Student: Which surface of the target does this antibody Fv cover?

Tutor: The target is a DUF3107 domain-containing protein. The modelled site spans a helix, neighbouring strands and adjoining loops, with a mix of charged and hydrophobic side chains.

Student: Here is the target sequence: MPSTTTIDIHVEDRQILDERLDAAVKDLQEAAMLTGTHGIIVTRNRPGSYTATLSEQVPFGMTREIIL

And here is the starting Fv: VH: QVQLVQSGAEVKKPGASVKVSCKASGYTSTNYYIHWVRQAPGQGLEWMGTINFNSGTTNYAQKFQGRVSMTRDTSTSTVYMELSSLRYEDTAVYYCARSRNFSVEDSGGFSVMALNYWGQGTLVTVSS VL: QSVLTQPASVSGSPGQSITISCTGTSSFNIDGDGVSWYQQHPGKAPKLMIYEGRLRRSGVSSRFSGSKSGNTASLTISGLQAEDEADYYCFSSESSNYAVFGGGTKLTVL

Here is the predicted structure of the unmutated complex.
């Protein structure tokens, strides 16, 4: 079944941002369970602009958060 | 909704140690950092350090390196801050606060994001 | 002493605008996109007002705004009201080291 591999998040309220990032990670963790080969990277691209994505560079079951 | 509840007030003698707890409740995500911030009477806020709740990795302010220890218990969603070799100037209200910390891609450092959830504070008094 | 310098106090009359600065010392480069601002009333925990330099937390009045220029972040409060009387702190990190609060600014509304 195809699943989302990347989720873009644009929010201005910090509390809503945290909730959306947590929800995005949870959704990607469910997708990652299908193969067991990818972890998750959360990237802040710029203020208020985030990307969460499945990545082979992160061990399955882990999430790495970075700033470009 | 996340709440941070801290342990009660403490009175300690110079030279002793104190361990303050901070329990998270509400939404159960583990992908966050707990910071400890203190405020001596009439003084400003002083960042002491942070612990990654998921990994247990810590980053301490230089002033407290060697005297502070932060640990967590994932089974109870609780973080602990222990400050040793207490002095009179360690009398303060100690807060825990939550953020997301992002690793800086090229340097291995941290960029501490907003502290959007705060505990109620724990008064620690160092007195003979 | 903090490596983030804030004025010790500022004052203004109701309806005026004021600006609180937060400047890194020569050895501290502010991550302007990581600066947050906190309001603290006596006896209370700090409250997040501005994050990521200029983004306002939901529920915070549009009278509060954040900006940056060079190694200085600024909090501007327009239309001063009595409830704005409080202590204000900036908070920043350097990408390679640690996080720190500014020394704090007491705002008095006359």
């Amino acid at each position: 079944m195809p699943s989302t591999t990347t989720i873009d998040i644009h929010v201005e309220d910090r509390q809503i941002l945290d909730e959306r990032l947590d929800a995005a990670v949870k959704d990607l963790q469910e997708a990652a369970m299908l193969t067991g080969t990818h972890g998750i990277i959360v990237t802040r691209n710029r203020p208020g602009s985030y990307t969460a994505t499945l990545s082979e560079q992160v061990p399955f079951g882990m999430t790495r958060e970075i700033i470009l | 909704q996340v709440q941070l509840v801290q342990s009660g007030a403490e009175v300690k003698k110079p030279g002793a140690s104190v361990k303050v707890s901070c329990k998270a409740s509400g939404y159960t995500s583990t992908n966050y950092y707990i910071h400890w911030v203190r405020q001596a009477p009439g003084q400003g806020l002083e960042w002491m350090g942070t612990i990654n709740f998921n990994s247990g990795t810590t980053n301490y302010a230089q002033k407290f390196q060697g005297r502070v220890s932060m640990t967590r218990d994932t089974s109870t969603s609780t973080v602990y801050m222990e400050l040793s070799s207490l002095r009179y100037e360690d009398t303060a209200v100690y807060y825990c606060a939550r953020s997301r910390n992002f690793s800086v891609e090229d340097s291995g450092g941290f960029s501490v994001m907003a502290l959007n959830y705060w505990g109620q504070g724990t008064l620690v008094t160092v007195s003979s | 002493q903090s490596v983030l310098t804030q004025p010790a106090s500022v004052s203004g009359s109701p309806g005026q605008s004021i600006t609180i600065s937060c400047t890194g010392t020569s050895s501290f480069n502010i991550d302007g996109d990581g600066v947050s601002w906190y309001q603290q009333h006596p006896g209370k925990a700090p409250k997040l007002m501005i994050y990521e330099g200029r983004l306002r937390r939901s529920g915070v009045s549009s009278r509060f705004s954040g900006s940056k220029s060079g190694n200085t972040a600024s909090l501007t409060i327009s239309g001063l009201q009595a409830e704005d009387e409080a202590d204000y702190y900036c908070f920043s990190s350097e990408s390679s080291n640690y996080a720190v609060f500014g020394g704090g600014t007491k705002l008095t509304v006359l």

Tutor: HC marks the binder's heavy chain and LC its light chain, each numbered sequentially rather than by an antibody scheme. All structures and binding outcomes here are computed, not measured. Each variant is built on, and compared with, the best design so far, called the incumbent. At first that is the starting Fv, which has no reliably predicted binding pose.

Student: Is HC R100E + LC R57H + LC S58Y a gain-of-affinity combination?

Tutor: No, it reduces predicted affinity. It reverses a charge in CDR-H3, while CDR-L2 loses an arginine and gains a bulky tyrosine. Neither design docks convincingly, so contacts cannot explain the decline.

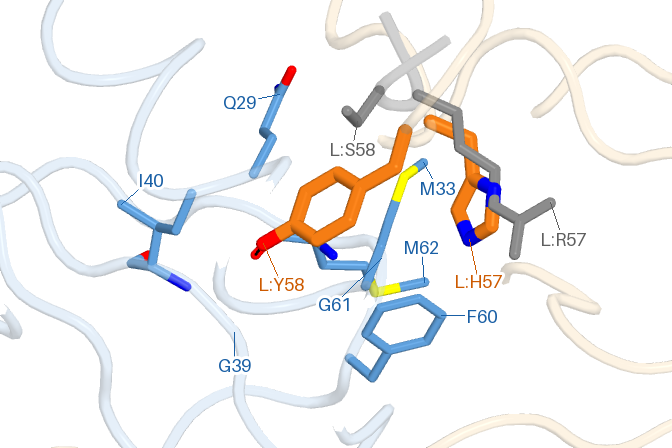
LC S58Y and LC R57H are shown near target Phe60, Gly61 and Met62, with the old binder laid onto the new pose, old side chains gray, new ones orange and target residues blue. Throughout, dashed lines are the polar contacts of just the one model drawn; only those that persist from model to model count as bonds in the text.

Student: Should I prioritize LC R54S when choosing which binders to make?

Tutor: No, deprioritize it; predicted binding falls. A long, positive CDR-L2 side chain becomes small and neutral, but the placement stays too uncertain to say why that hurts.

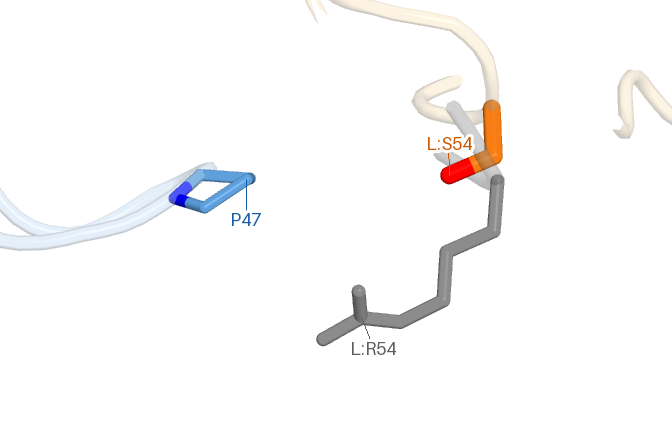
LC R54S is shown with target Pro47.

Student: Is the interaction likely to be reinforced by HC N116D?

Tutor: No, it is predicted to be undermined. Aspartate adds negative charge to CDR-H3 with little change in shape. There is still no dependable interface to interpret.

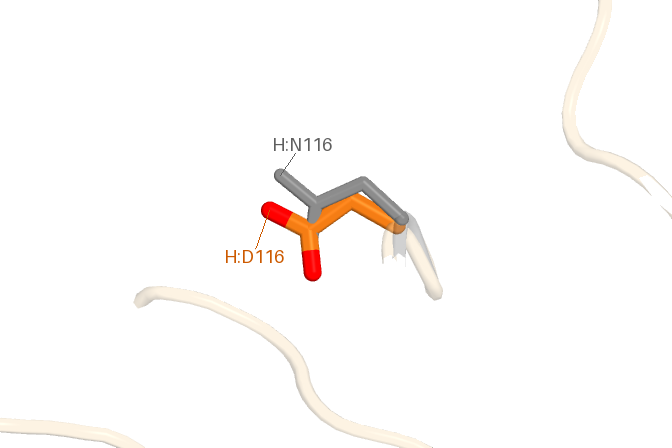
HC N116D is shown with the old binder laid onto the new pose and no target residue close enough to draw.

Student: Would you keep the HC S111Y + LC D33R + LC E52A variant or drop it?

Tutor: Drop it; modelled binding suffers. CDR-H3 gains a ring, and CDR-L1 and CDR-L2 become more positive, without producing a trustworthy pose.

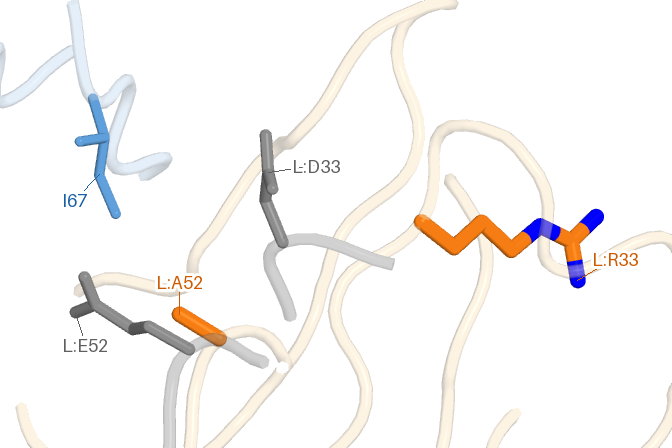
LC E52A and LC D33R are shown with target Ile67, the old binder overlaid on the new pose.

Student: Does HC N101Q + HC Y117H + LC S58K bring a gain in affinity?

Tutor: No, computed affinity drops. In CDR-H3 an amide lengthens and a ring shrinks, while CDR-L2 gains a positive charge. The docking remains unresolved, and the starting Fv is still the incumbent.

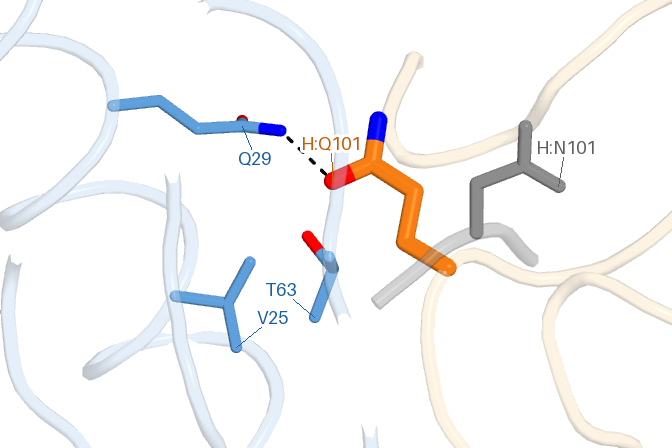
HC N101Q is shown with target Val25, Gln29 and Thr63, the old binder overlaid on the new pose.

Student: Should I prioritize HC S103Y + HC S111R + HC N116T?

Tutor: Yes, prioritize it; predicted binding rises, and all three CDR-H3 mutations carry forward. A credible pose now appears. HC Tyr103 forms backbone-to-backbone hydrogen bonds with target Glu65 and Ile67, much as neighbouring strands pair in a sheet. HC Arg111 rests against target Ile67, although it lies near the like charge of target Arg44. HC Thr116 only grazes target Asp18.

Tyrosine suits an extended backbone and may encourage the pairing, but the mutations arrive together, so none can take the credit.

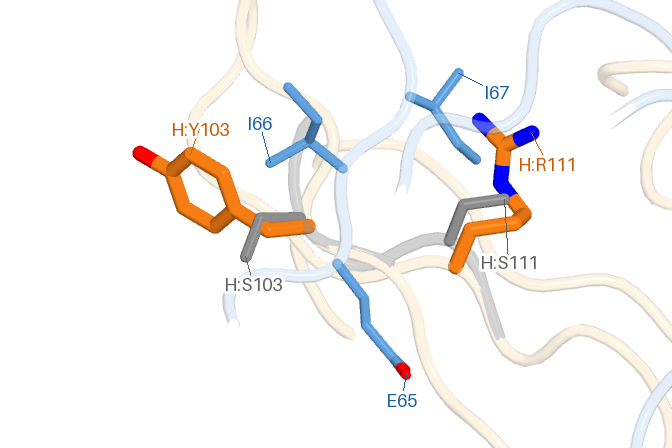
HC S103Y and HC S111R are shown with target Glu65, Ile66 and Ile67.

Student: Is HC A114G likely to reinforce the interaction?

Tutor: Yes, the prediction has it reinforced, making this the incumbent. HC Ala114 in CDR-H3 has no consistent target contact, and glycine merely brushes target Arg14. The gains lie elsewhere: the HC Met113 backbone and HC Thr116 now hydrogen-bond to target Arg14, and LC Leu55 settles against target Glu12. Glycine permits backbone angles that alanine disfavors, which may let its neighbours fit better.

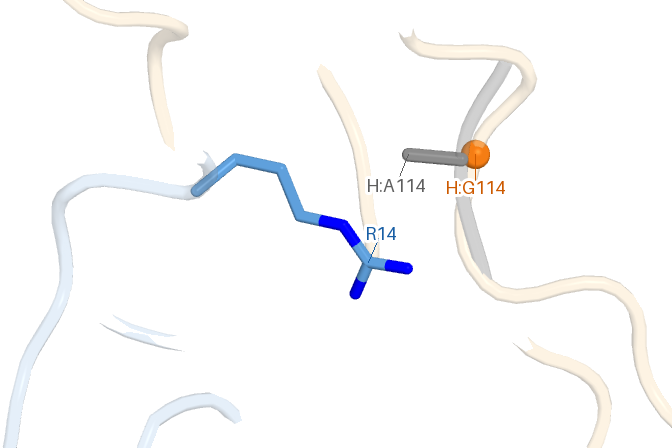
HC A114G is shown with target Arg14.

Student: Would you keep or drop HC M113F?

Tutor: Drop it; binding is expected to suffer. The new CDR-H3 ring lies against target Arg44 and Ile67, but this position's backbone hydrogen bond to target Arg14 disappears. So do the bond from HC Thr116 to that arginine and the contact between LC Leu55 and target Glu12. Accommodating a rigid ring plausibly disturbs the loop, costing more than the new packing repays.

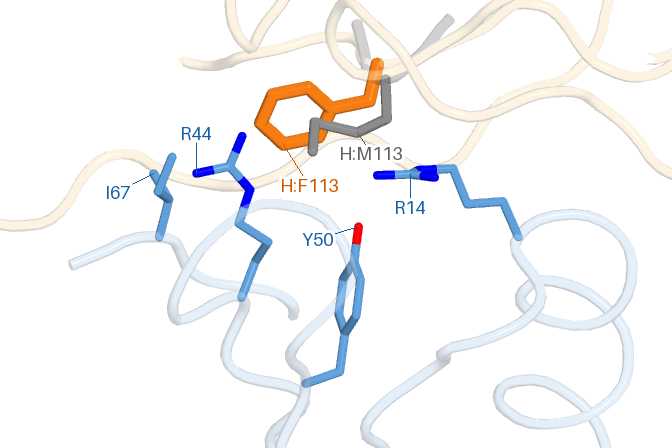
HC M113F is shown with target Arg14, Arg44, Tyr50 and Ile67.

Student: Is HC R100Q + LC R56K + LC S58A a gain-of-affinity combination?

Tutor: No, it lowers predicted affinity. HC Arg100, despite sitting near target Arg14, forms salt bridges with target Asp18, Asp22 and Glu65 and leans on target Leu21. Neutral glutamine loses those bridges and only skims the helix.

In CDR-L2, LC Lys56 makes glancing contacts, as the arginine does. LC Ala58 replaces serine's hydrogen bond to target Asp13 with a backbone bond and packing. The lost salt bridges are the likeliest cause, though this variant does not isolate them.

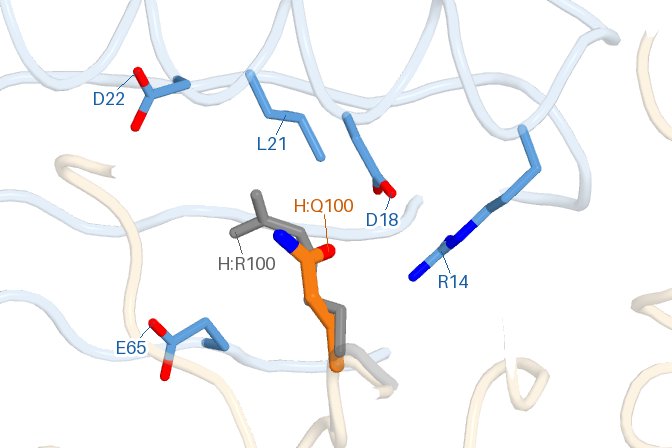
HC R100Q is shown with target Arg14, Asp18, Leu21, Asp22 and Glu65.

Student: Does HC N31L + HC R100L + LC L55P deserve priority?

Tutor: No, deprioritize it; computed binding falls. In CDR-H1, HC Leu31 trades a hydrogen bond to target Glu65 for packing against that residue and target Leu21. HC Leu100 cannot form arginine's salt bridges, and LC Pro55 gives up leucine's contacts with target Glu12 and Pro47.

The pose also shifts. HC Arg111 loses its packing against target Ile67, and hydrogen bonds break between HC Thr116 and target Arg14 and between LC Tyr51 and the target Glu12 backbone. Blame cannot be apportioned, but the result again fits an acidic patch that prefers a positive partner.

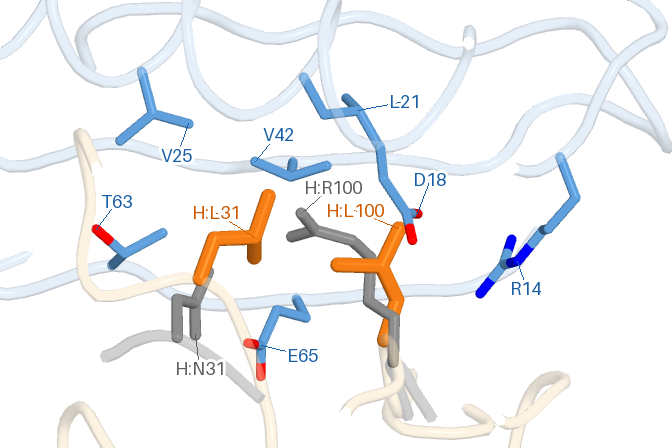
HC R100L and HC N31L are shown with target residues including Arg14, Asp18, Leu21 and Glu65.

Student: Is the interaction likely to be reinforced by HC F102S?

Tutor: No, it is predicted to be severely undermined. HC Phe102 in CDR-H3 nestles among target Val42, Arg44, Tyr50, Glu65, Ile66 and Ile67. With serine, the Fv no longer has a reliable pose. A small polar side chain presumably leaves this largely hydrophobic pocket unfilled.

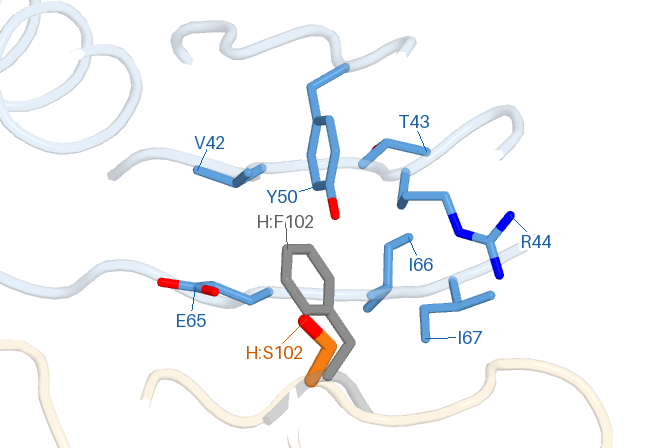
HC F102S is shown with target residues including Val42, Arg44, Tyr50 and Ile67.

Student: Would you keep the HC F102Y variant?

Tutor: Drop it; modelled binding suffers greatly. Tyrosine retains the ring and adds only a hydroxyl, yet phenylalanine's snug placement again gives way to uncertain docking. The pocket may lack room for the hydroxyl, or a hydrogen-bond partner to offset burying it. Being aromatic is apparently not enough.

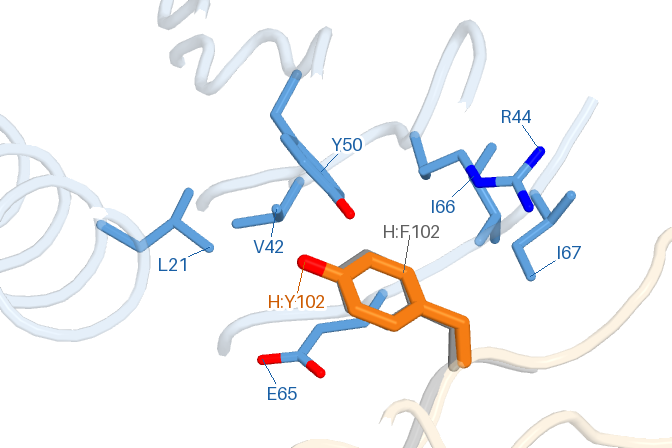
HC F102Y is shown with target residues including Leu21, Val42, Tyr50 and Ile67.

Student: Is LC S58K, on its own, a gain-of-affinity substitution?

Tutor: No, it reduces computed affinity. Serine's hydrogen bond to target Asp13 becomes a backbone bond, and lysine lies along target Asp13 and Gln15 without forming a salt bridge. Meanwhile LC Leu55 loses its packing against target Glu12, which may contribute. Placing a positive charge near an acid does not guarantee a useful pair.

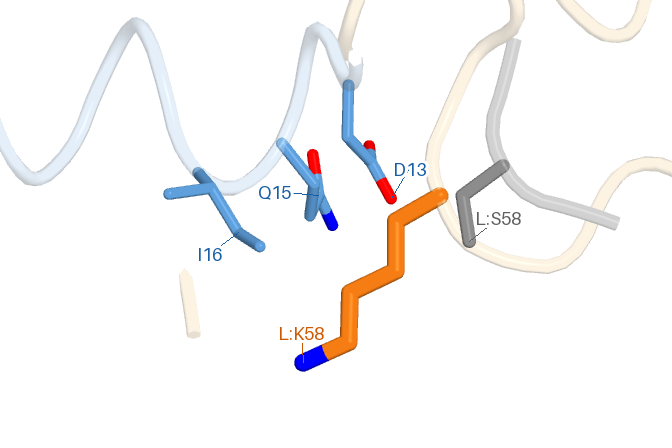
LC S58K is shown with target Asp13, Gln15 and Ile16.

Student: Should I prioritize HC Y103G + HC E105Y + LC G34D?

Tutor: No, move it down the list; predicted binding falls. HC Gly103 keeps the backbone pairing but loses tyrosine's packing against target Ile66. HC Tyr105 keeps its backbone bond to target Ile67 and adds contact with target Leu68. In CDR-L1, LC Asp34 forms a salt bridge with target Arg44, where glycine has no lasting contact.

Elsewhere, LC Glu52 gains a hydrogen bond to the target Gly48 backbone, and LC Ser58 meets target Gln15. However, HC Thr116 loses its bond and packing with target Arg14, and LC Tyr51 its bond to the target Glu12 backbone. These losses, perhaps with a floppier paired strand, seem to outweigh the gains, though no single mutation can be blamed.

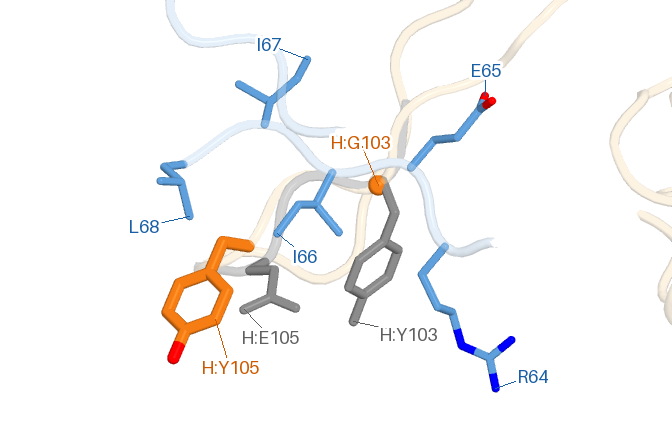
HC Y103G and HC E105Y are shown with target Arg64 through Leu68.

Student: Is HC S29N likely to reinforce the interaction?

Tutor: Yes, it is predicted to be greatly reinforced, and this variant becomes the incumbent. HC Ser29 in CDR-H1 hardly reaches target Asp22, and asparagine makes no persistent target contact, so its own contacts do not explain the gain.

New packing appears elsewhere: HC Arg100 against target Asp18, HC Phe102 against target Leu21, and HC Met113 against target Tyr50. Hydrogen bonds are lost from LC Tyr51 to the target Arg14 backbone, from LC Glu52 to target Tyr50, and from the LC Ser58 side chain to target Asp13. The mutation may indirectly seat CDR-H3 more closely.

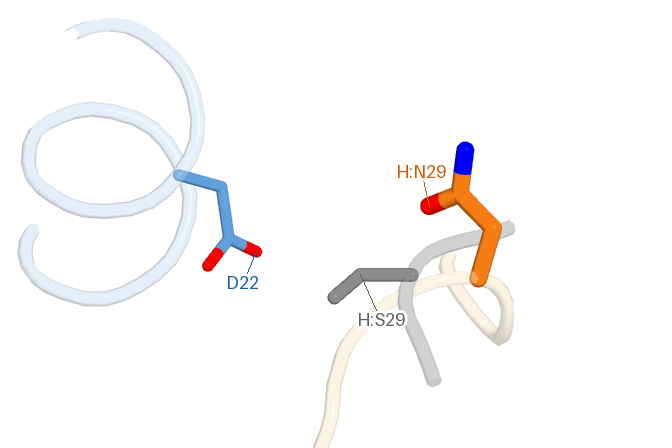
HC S29N is shown with target Asp22.

Student: Where does that leave the design?

Tutor: The overall best carries HC S29N + HC S103Y + HC S111R + HC A114G + HC N116T, with LC unchanged. Its interface is confidently modelled, and its predicted binding is far better than the starting Fv's.

Its sequence is: VH: QVQLVQSGAEVKKPGASVKVSCKASGYTNTNYYIHWVRQAPGQGLEWMGTINFNSGTTNYAQKFQGRVSMTRDTSTSTVYMELSSLRYEDTAVYYCARSRNFYVEDSGGFRVMGLTYWGQGTLVTVSS VL: QSVLTQPASVSGSPGQSITISCTGTSSFNIDGDGVSWYQQHPGKAPKLMIYEGRLRRSGVSSRFSGSKSGNTASLTISGLQAEDEADYYCFSSESSNYAVFGGGTKLTVL

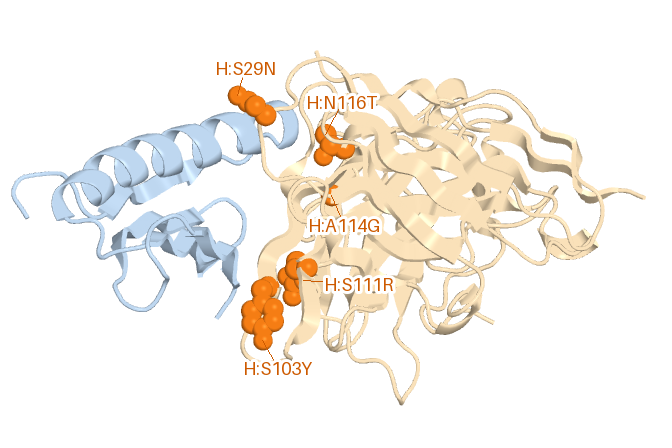
The final complex is shown with the target pale blue, the binder pale orange and side chains that differ from the start as orange spheres.

Student: What does this target want from a binder?

Tutor: The predictions favor an interface centred on CDR-H3. The clearest preference is phenylalanine at HC 102, in the pocket around target Leu21, Val42, Tyr50 and Ile67. Arginine at HC 100 appears to suit target Asp18, Asp22 and Glu65. HC Tyr103 and HC Glu105 pair through their backbones with the target strand at Glu65 and Ile67, and the glutamate also bridges to target Arg64. Flexible HC Met113 and HC Gly114 seem to support hydrogen bonding to target Arg14, including that from HC Thr116.

Around this core, asparagine is favored at HC 29, while HC Tyr27 and HC Thr30 hydrogen-bond to target Asp22. LC Tyr51 and LC Leu55 cover target Glu12, and LC Glu52 pairs with target Arg44.

The predictions argue against serine or tyrosine at HC 102, phenylalanine at HC 113 and lysine at LC 58. Less directly, they disfavor removing the charge at HC 100, or gaining new contacts at the expense of those around target Glu12 and Arg14.